The target is a DUF86 domain-containing protein, and the binder is a 76-residue miniprotein that meets it with two helices. Every structure and every outcome here comes from a prediction model; no assay has tested any of it.

Target sequence: MYYVNREQIMQRLAAIPETVDAFEHLSREWDGTLLQGLAQERALHLAIESVTDVGSCLIDGFLMRDASSYSDIIEIIRDEGVIGSDLAEPLLLLVALRRPLVQEYYAWRRRELHPLTARLGPLLVQFRDEVERYLEREL

Starting design, the first parent sequence: SFEGLSPGEREAVRKVLKARKAELAAILKGLMAILAALEAQPSSPQNRRDIAETMRQIKERYAVYNEVVAMLWELK

The binder's helix 1 lies near the target loop holding Leu63 and Asp66. Its Lys21 forms salt bridges with target Asp60 and Asp66, Leu28 and Met32 pack on Leu63, and Lys29 packs there too while hydrogen-bonding to that residue's backbone. On helix 2, Ile58 packs on target Met1, and Tyr62 sits among Tyr2, Tyr3 and Leu63. Tyr65 and Val69 lie against Asp60. Near the end of the chain, Trp73 packs on Gln8, Asp53 and Cys57 and hydrogen-bonds to Asp60, while Lys76 pairs with Asp53.

Each mutant below is compared with the parent sequence of that moment.

## Mutant 1: A25E, M32F, Y62W, N66Q

Is the target predicted to be bound less tightly after A25E, M32F, Y62W and N66Q?

Prediction: Yes, much less tightly, so the parent sequence stays.

In the parent sequence, Met32 packs on target Tyr2 and Leu63, and Tyr62 adds a hydrogen bond to the backbone of Gly61. Ala25 and Asn66 make only light contact. The model cannot place this mutant reliably, so its new contacts can't be read. One possible factor is A25E, which brings negative charge to a region containing target Asp66, but four replacements share the result.

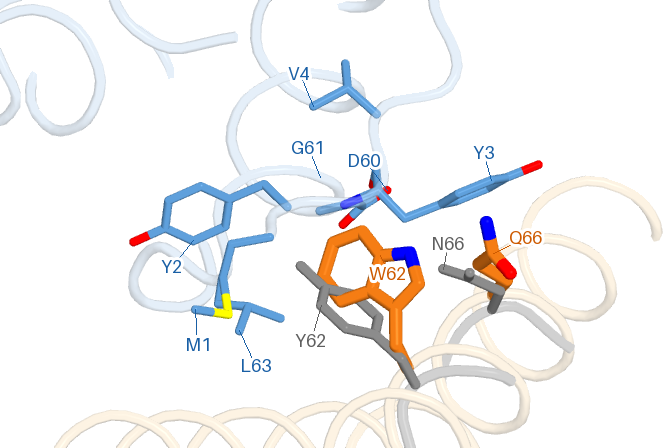
Y62W and N66Q near target Tyr2, Tyr3 and Leu63, with the old side chains gray, the new ones orange and the target's residues blue. Throughout, dashed lines are the polar contacts of just the one model drawn; a bond that most other predictions lack is treated as absent in the text.

## Mutant 2: V16E, A36S, N66Q, W73E

If V16E, A36S, N66Q and W73E were made together, would predicted binding suffer?

Prediction: Yes, it would suffer, and the parent sequence is kept.

Positions 16 and 36 have no steady target contact before or after, and Gln66 grazes target Tyr3 much as Asn66 did. The visible change is at 73: Trp73 loses its packing on Gln8, Asp53 and Cys57 and its bond to Asp60, and Glu73 replaces none of it. Lys76 also loses its salt bridge with Asp53. A likely reason is that an acid suits a site lined with Asp53 and Asp60 poorly.

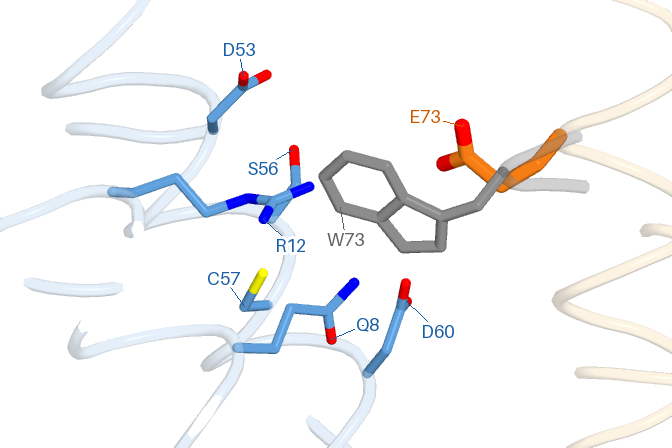
W73E beside target Gln8, Asp53, Cys57 and Asp60.

## Mutant 3: A22S, L28M, I58V, V69K

Quick question: do A22S, L28M, I58V and V69K make the binder bind better, as predicted?

Prediction: No, it binds far worse, and the parent sequence is unchanged.

Before the change, Leu28 packs on target Leu63, Ile58 on Met1 and Val69 on Asp60, while Ala22 only brushes Asp66. The mutant has no dependable modelled pose. Three of the replacements are mild in size and polarity, and V69K puts a positive charge near an acid, which might have been expected to help. The contacts therefore don't explain the size of the loss.

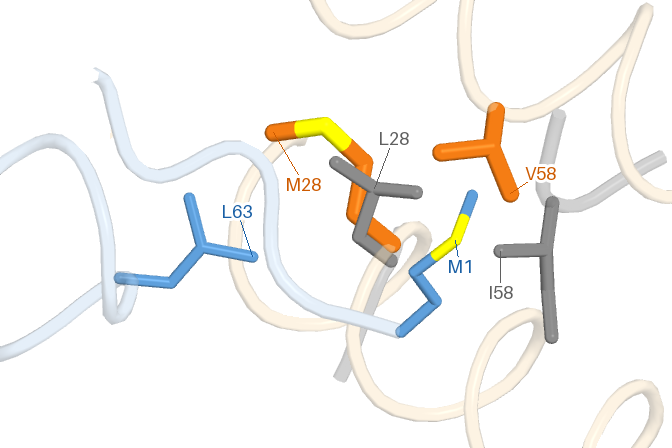
L28M and I58V, with target Met1 and Leu63.

## Mutant 4: K29F, Y62F

If we swap in K29F and Y62F, is the binder predicted to hold the target any differently?

Prediction: Yes, it loses much of its hold. The parent sequence remains.

Both old side chains do two jobs. Lys29 packs on target Leu63 and hydrogen-bonds to its backbone; Tyr62 packs on Tyr2, Tyr3 and Leu63 and hydrogen-bonds to the backbone of Gly61. Phenylalanine can pack, but its side chain cannot form such hydrogen bonds, which may be what costs this mutant. Its pose is too uncertain to confirm that, or to separate the two positions.

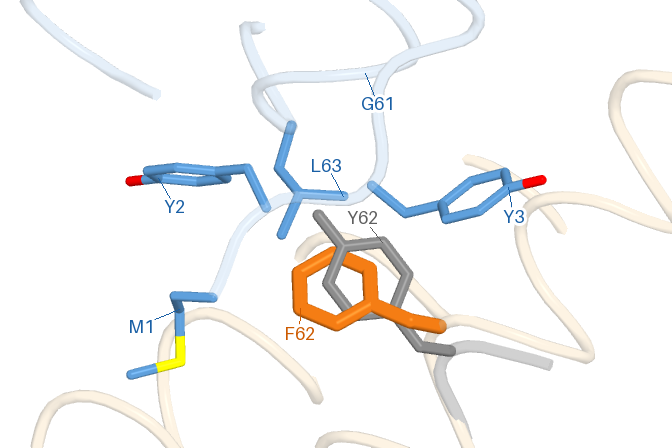
Y62F among target Tyr2, Tyr3, Gly61 and Leu63.

## Mutant 5: A25K, M55E

Suppose someone swapped in A25K and M55E. Would that be a predicted upgrade for binding?

Prediction: Yes, an upgrade. This mutant becomes the new parent sequence, carrying both replacements forward.

Ala25 only grazed target Leu63. Lys25 packs on it, hydrogen-bonds to the backbone of Met64 and forms a salt bridge with Asp66. Position 55 has no steady contact before or after, and Met32 loses its packing on Tyr2. The gain plausibly reflects a positive charge meeting an acid at 25, though M55E was not tested apart.

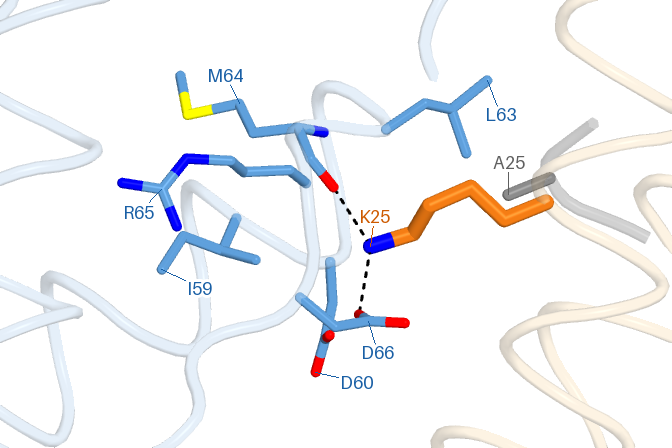
A25K near target Leu63, Met64 and Asp66.

## Mutant 6: K21F, K25R

Is the target predicted to be bound less tightly after K21F and K25R?

Prediction: Yes, far less tightly. The parent sequence stands.

Lys21 has a salt bridge with target Asp60, and Lys25 has its contacts with Leu63, Met64 and Asp66. K21F removes a positive charge next to an acid, a plausible cost. K25R keeps the charge, so charge alone gives no reason to fault it. No trustworthy pose exists to show what arginine does there.

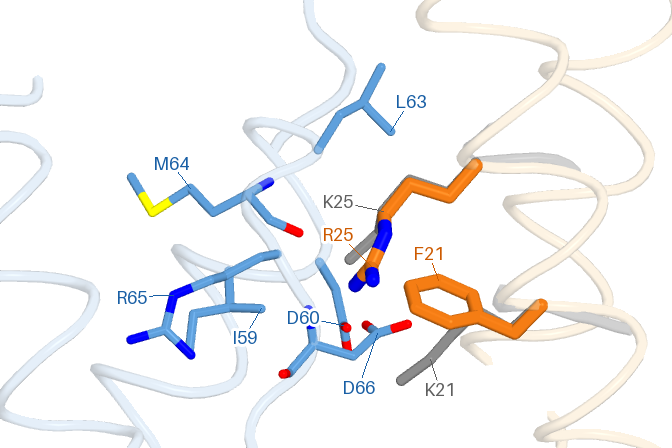
K21F and K25R around target Asp60, Leu63, Met64 and Asp66.

## Mutant 7: Y65L, W73E

If Y65L and W73E were made, would predicted binding to the target suffer?

Prediction: Yes, it would suffer, so the parent sequence carries on.

Tyr65 hydrogen-bonds to the backbone of target Asp60 and packs on Asp60 and Leu63; Leu65 keeps only slight contact with them. Trp73 packs on Gln8, Asp53 and Cys57, whereas Glu73 ends up close to Asp53, where like charges probably repel. Lys21 and Lys25 gain contacts around Ile59 and Asp60, but these evidently don't make up the difference.

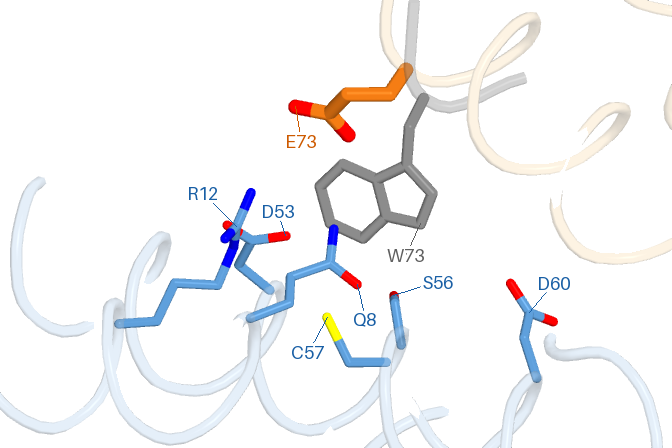
W73E near target Gln8, Asp53 and Cys57.

## Mutant 8: L28I, A70E, W73R, K76R

Quick question: do L28I, A70E, W73R and K76R make the binder bind better, as predicted?

Prediction: Yes, binding goes up. All four replacements pass into the new parent sequence.

Ile28 still packs on target Leu63. Glu70 gains a hydrogen bond to Gln8 where Ala70 had no steady contact. Arg73 trades tryptophan's packing on Gln8 and Asp53 for salt bridges with Asp53 and Asp60, keeps contact with Cys57, and sits near the like-charged Arg12. Arg76 touches Asp53 only lightly, losing lysine's salt bridge. Elsewhere, Met32 packs on Tyr2, Glu55 on Met1 and Lys59 on Tyr3. Positive charge between two acids at 73 is a likely contributor, not a proven one.

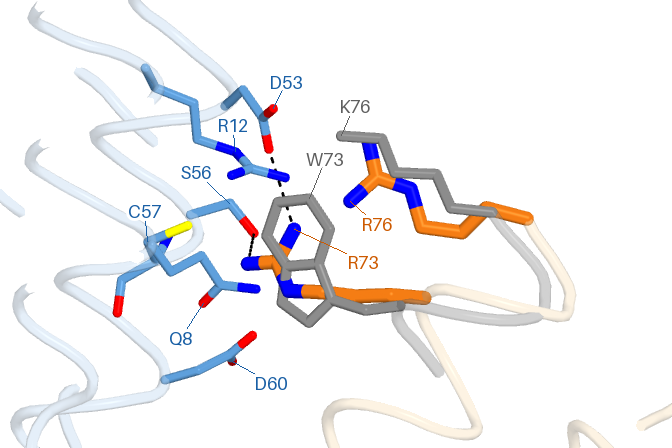
W73R and K76R beside target Arg12, Asp53, Cys57 and Asp60.

## Mutant 9: K21R, M32K, Y65F, V69Y

If we swap in K21R, M32K, Y65F and V69Y, is the binder predicted to hold on any differently?

Prediction: Yes, it loses hold badly. The parent sequence is retained.

The parent sequence has Lys21 paired with target Asp60, Met32 packed on Tyr2 and Leu63, Tyr65 bonded to the backbone of Asp60, and Val69 against Asp60. The mutant's pose is unreliable. Y65F removes the hydroxyl group, and with it the side chain's hydrogen bond, which may contribute; the other three replacements cloud the picture.

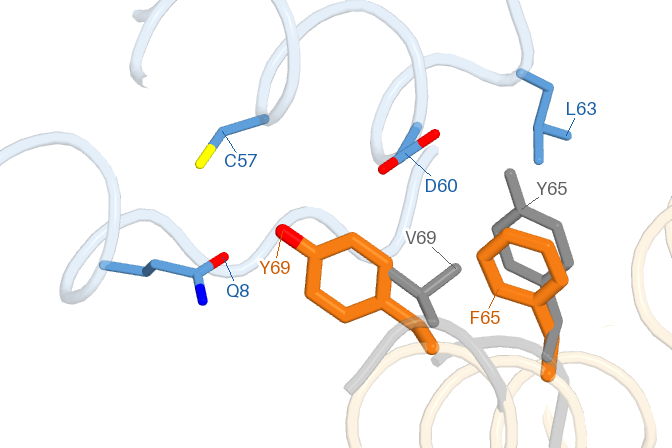
Y65F and V69Y near target Asp60 and Leu63.

## Mutant 10: K29P, R73A

Suppose someone swapped in K29P and R73A. Would that be a predicted upgrade for binding?

Prediction: No, a steep downgrade, and the parent sequence holds.

Pro29 still packs on target Leu63 but lacks lysine's hydrogen bond to that residue's backbone. Ala73 has no steady contact, so the salt bridges with Asp53 and Asp60 disappear. Glu55 also leaves Met1, and Glu70 loses Gln8. The missing charge at 73 probably matters, though its share can't be separated from that of K29P.

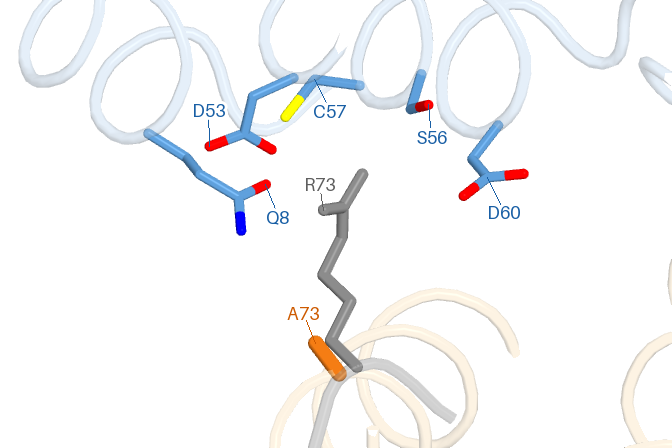
R73A facing target Asp53, Cys57 and Asp60.

## Mutant 11: I28E, K29E, E70M, R73Q

Is the target predicted to be bound less tightly after I28E, K29E, E70M and R73Q?

Prediction: Yes, much less tightly. The parent sequence is untouched.

Ile28 and Lys29 both pack on target Leu63, Glu70 bonds to Gln8, and Arg73 bridges Asp53 and Asp60. No reliable model shows what replaces these contacts. I28E sets a charge against greasy Leu63, which is probably unfavorable, but the loss belongs to the whole group.

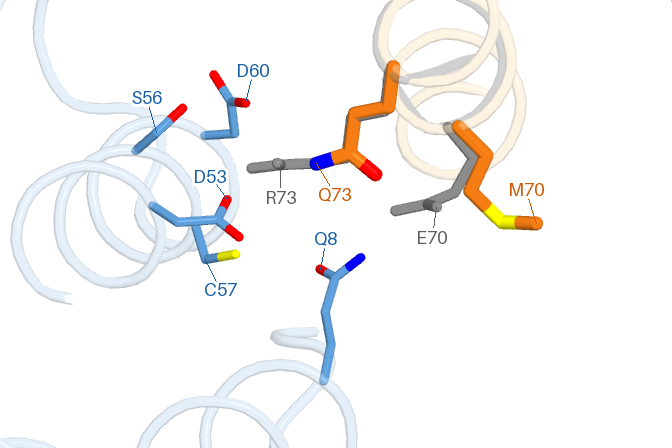
E70M and R73Q around target Gln8, Asp53 and Asp60.

## Mutant 12: E55M, N66L

If E55M and N66L were made, would predicted binding suffer?

Prediction: Yes, it would suffer, leaving the parent sequence in place.

Met55 packs on target Met1, just as Glu55 does. Asn66 hydrogen-bonds to the backbone of Tyr3; Leu66 packs on Tyr3 instead. Leucine's nonpolar side chain cannot make that bond, which may account for some of the loss.

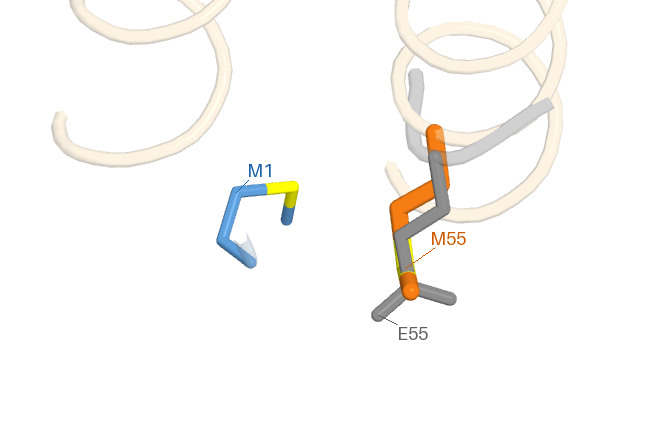
E55M against target Met1.

## Mutant 13: K21E, L35M

Quick question: do K21E and L35M make the binder bind better, as predicted?

Prediction: No, it binds far worse. The parent sequence stays.

Position 35 packs on target Met1 with either side chain. At 21, a salt bridge with Asp60 gives way to a glutamate close to both Asp60 and Asp66, and Glu55 loses Met1. Repulsion between like charges is the likeliest reason.

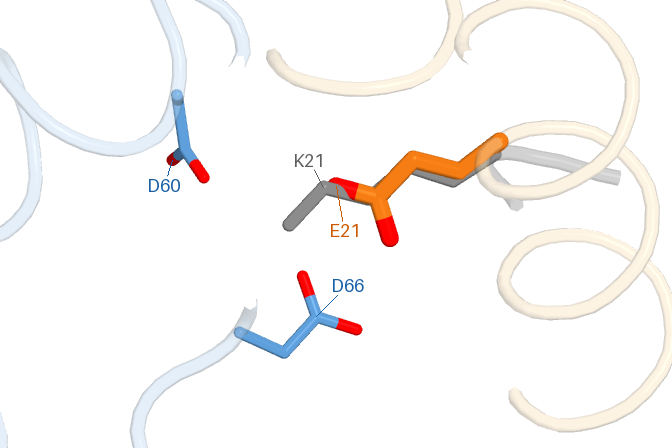
K21E close to target Asp60 and Asp66.

## Mutant 14: K59E, V69L

If we swap in K59E and V69L, is the binder predicted to hold the target any differently?

Prediction: Yes, it loses some hold, and the parent sequence is kept.

Yet Glu59 still packs on target Tyr3, Leu69 still packs on Asp60, and Arg73 even gains packing on Gln8. The contacts don't explain this result.

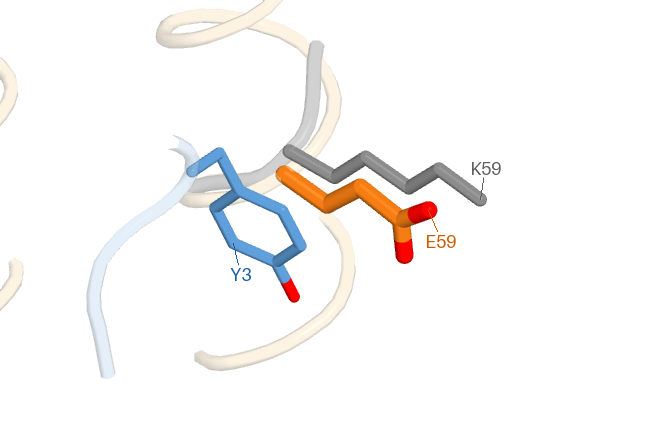
K59E beside target Tyr3.

## Mutant 15: K21R, K25D

Suppose someone swapped in K21R and K25D. Would that be a predicted upgrade for binding?

Prediction: No, a severe downgrade. The parent sequence continues.

K21R preserves the charge that pairs with target Asp60. K25D reverses the one that pairs with Asp66, a plausible source of trouble. With no dependable pose, the share of each replacement stays open.

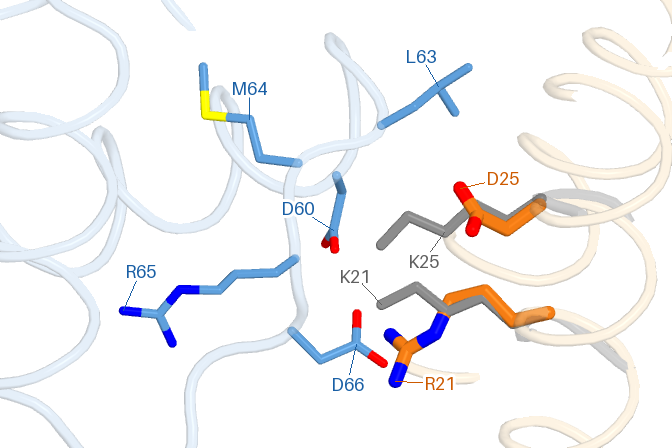
K21R and K25D near target Asp60, Leu63, Met64 and Asp66.

## Mutant 16: S1G, E70A

Is the target predicted to be bound less tightly after S1G and E70A?

Prediction: No, about equally tightly. With no clear gain, the parent sequence remains.

Position 1 has no steady contact either way. Ala70 gives up glutamate's hydrogen bond to target Gln8, so that bond appears to add little here.

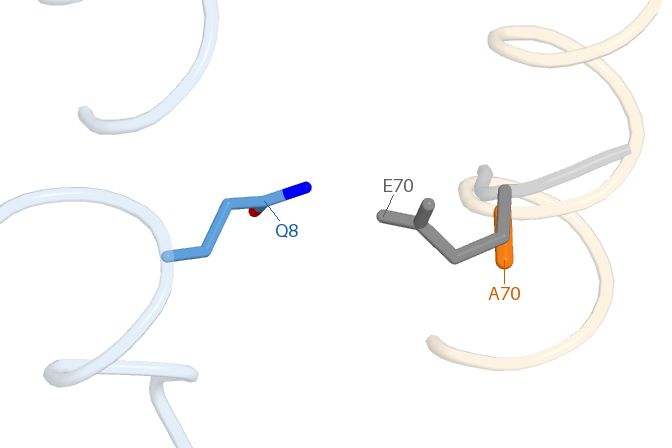
E70A beside target Gln8.

## Mutant 17: K21E, E55Y, I58E, Y65F

If K21E, E55Y, I58E and Y65F were made, would predicted binding suffer?

Prediction: Yes, heavily, and the parent sequence is unchanged.

Lys21 pairs with target Asp60, Glu55 and Ile58 pack on Met1, and Tyr65 bonds to the backbone of Asp60. The new pose is not dependable. K21E again sets an acid near acids, a likely but not isolated cause.

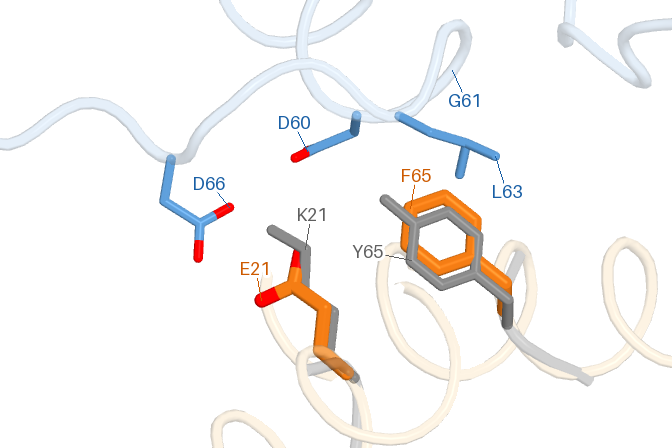
K21E and Y65F near target Asp60, Leu63 and Asp66.

## Mutant 18: Y65R, R76Y

Quick question: do Y65R and R76Y make the binder bind better, as predicted?

Prediction: No, it binds far worse, so the parent sequence stays.

Arg76 barely reaches target Asp53, while Tyr65 has both packing and a backbone-directed hydrogen bond around Asp60 and Leu63. Arginine's charge might seem suited to Asp60, yet the model finds no settled pose, so the contacts can't say why it fails to help.

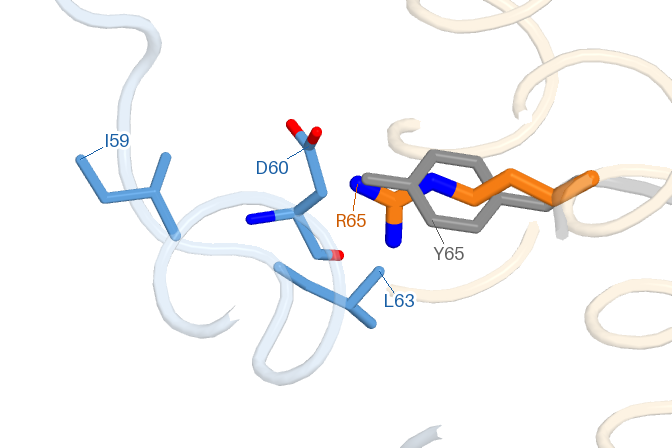
Y65R near target Asp60 and Leu63.

## The final design and what this target wants

The overall best is mutant 8, which also carries the replacements from mutant 5. It is predicted to bind far better than the starting design.

Final design: SFEGLSPGEREAVRKVLKARKAELKAIIKGLMAILAALEAQPSSPQNRRDIAETERQIKERYAVYNEVVEMLRELR

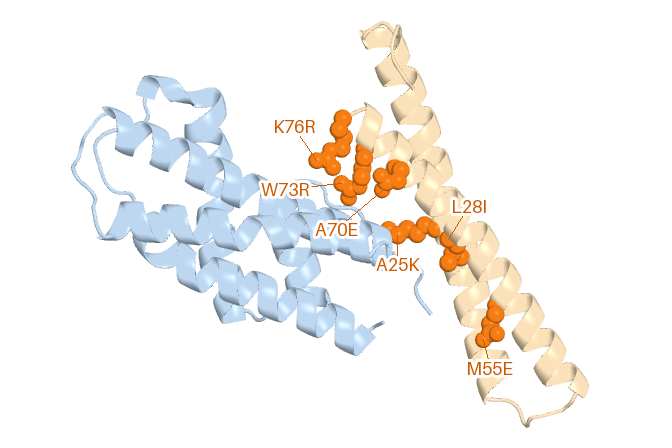
The whole final complex, with the target pale blue, the binder pale orange and the side chains that differ from the start shown as orange spheres.

The predictions favor positive side chains facing the target's acids: Lys21 toward Asp60, Lys25 toward Asp66, and Arg73 between Asp53 and Asp60. Acids at 21, 25 or 73 appear only in losing mutants. Charge isn't everything, however, since K21R and K25R also appear only in losing company.

Around target Met1 and Leu63, the predictions favor greasy packing from positions 28, 32, 35 and 58, with isoleucine acceptable at 28. Tyr62 and Tyr65 combine packing with hydrogen bonds to the target's backbone, and every replacement tried at either one accompanies a loss. Lys29 and Asn66 also look worth keeping for their backbone-directed bonds. Val69 is best left alone, though the contacts don't show why. Position 70 seems tolerant, as alanine and glutamate come out about level.

Most replacements were tested in groups, so these are leanings rather than rules for single positions.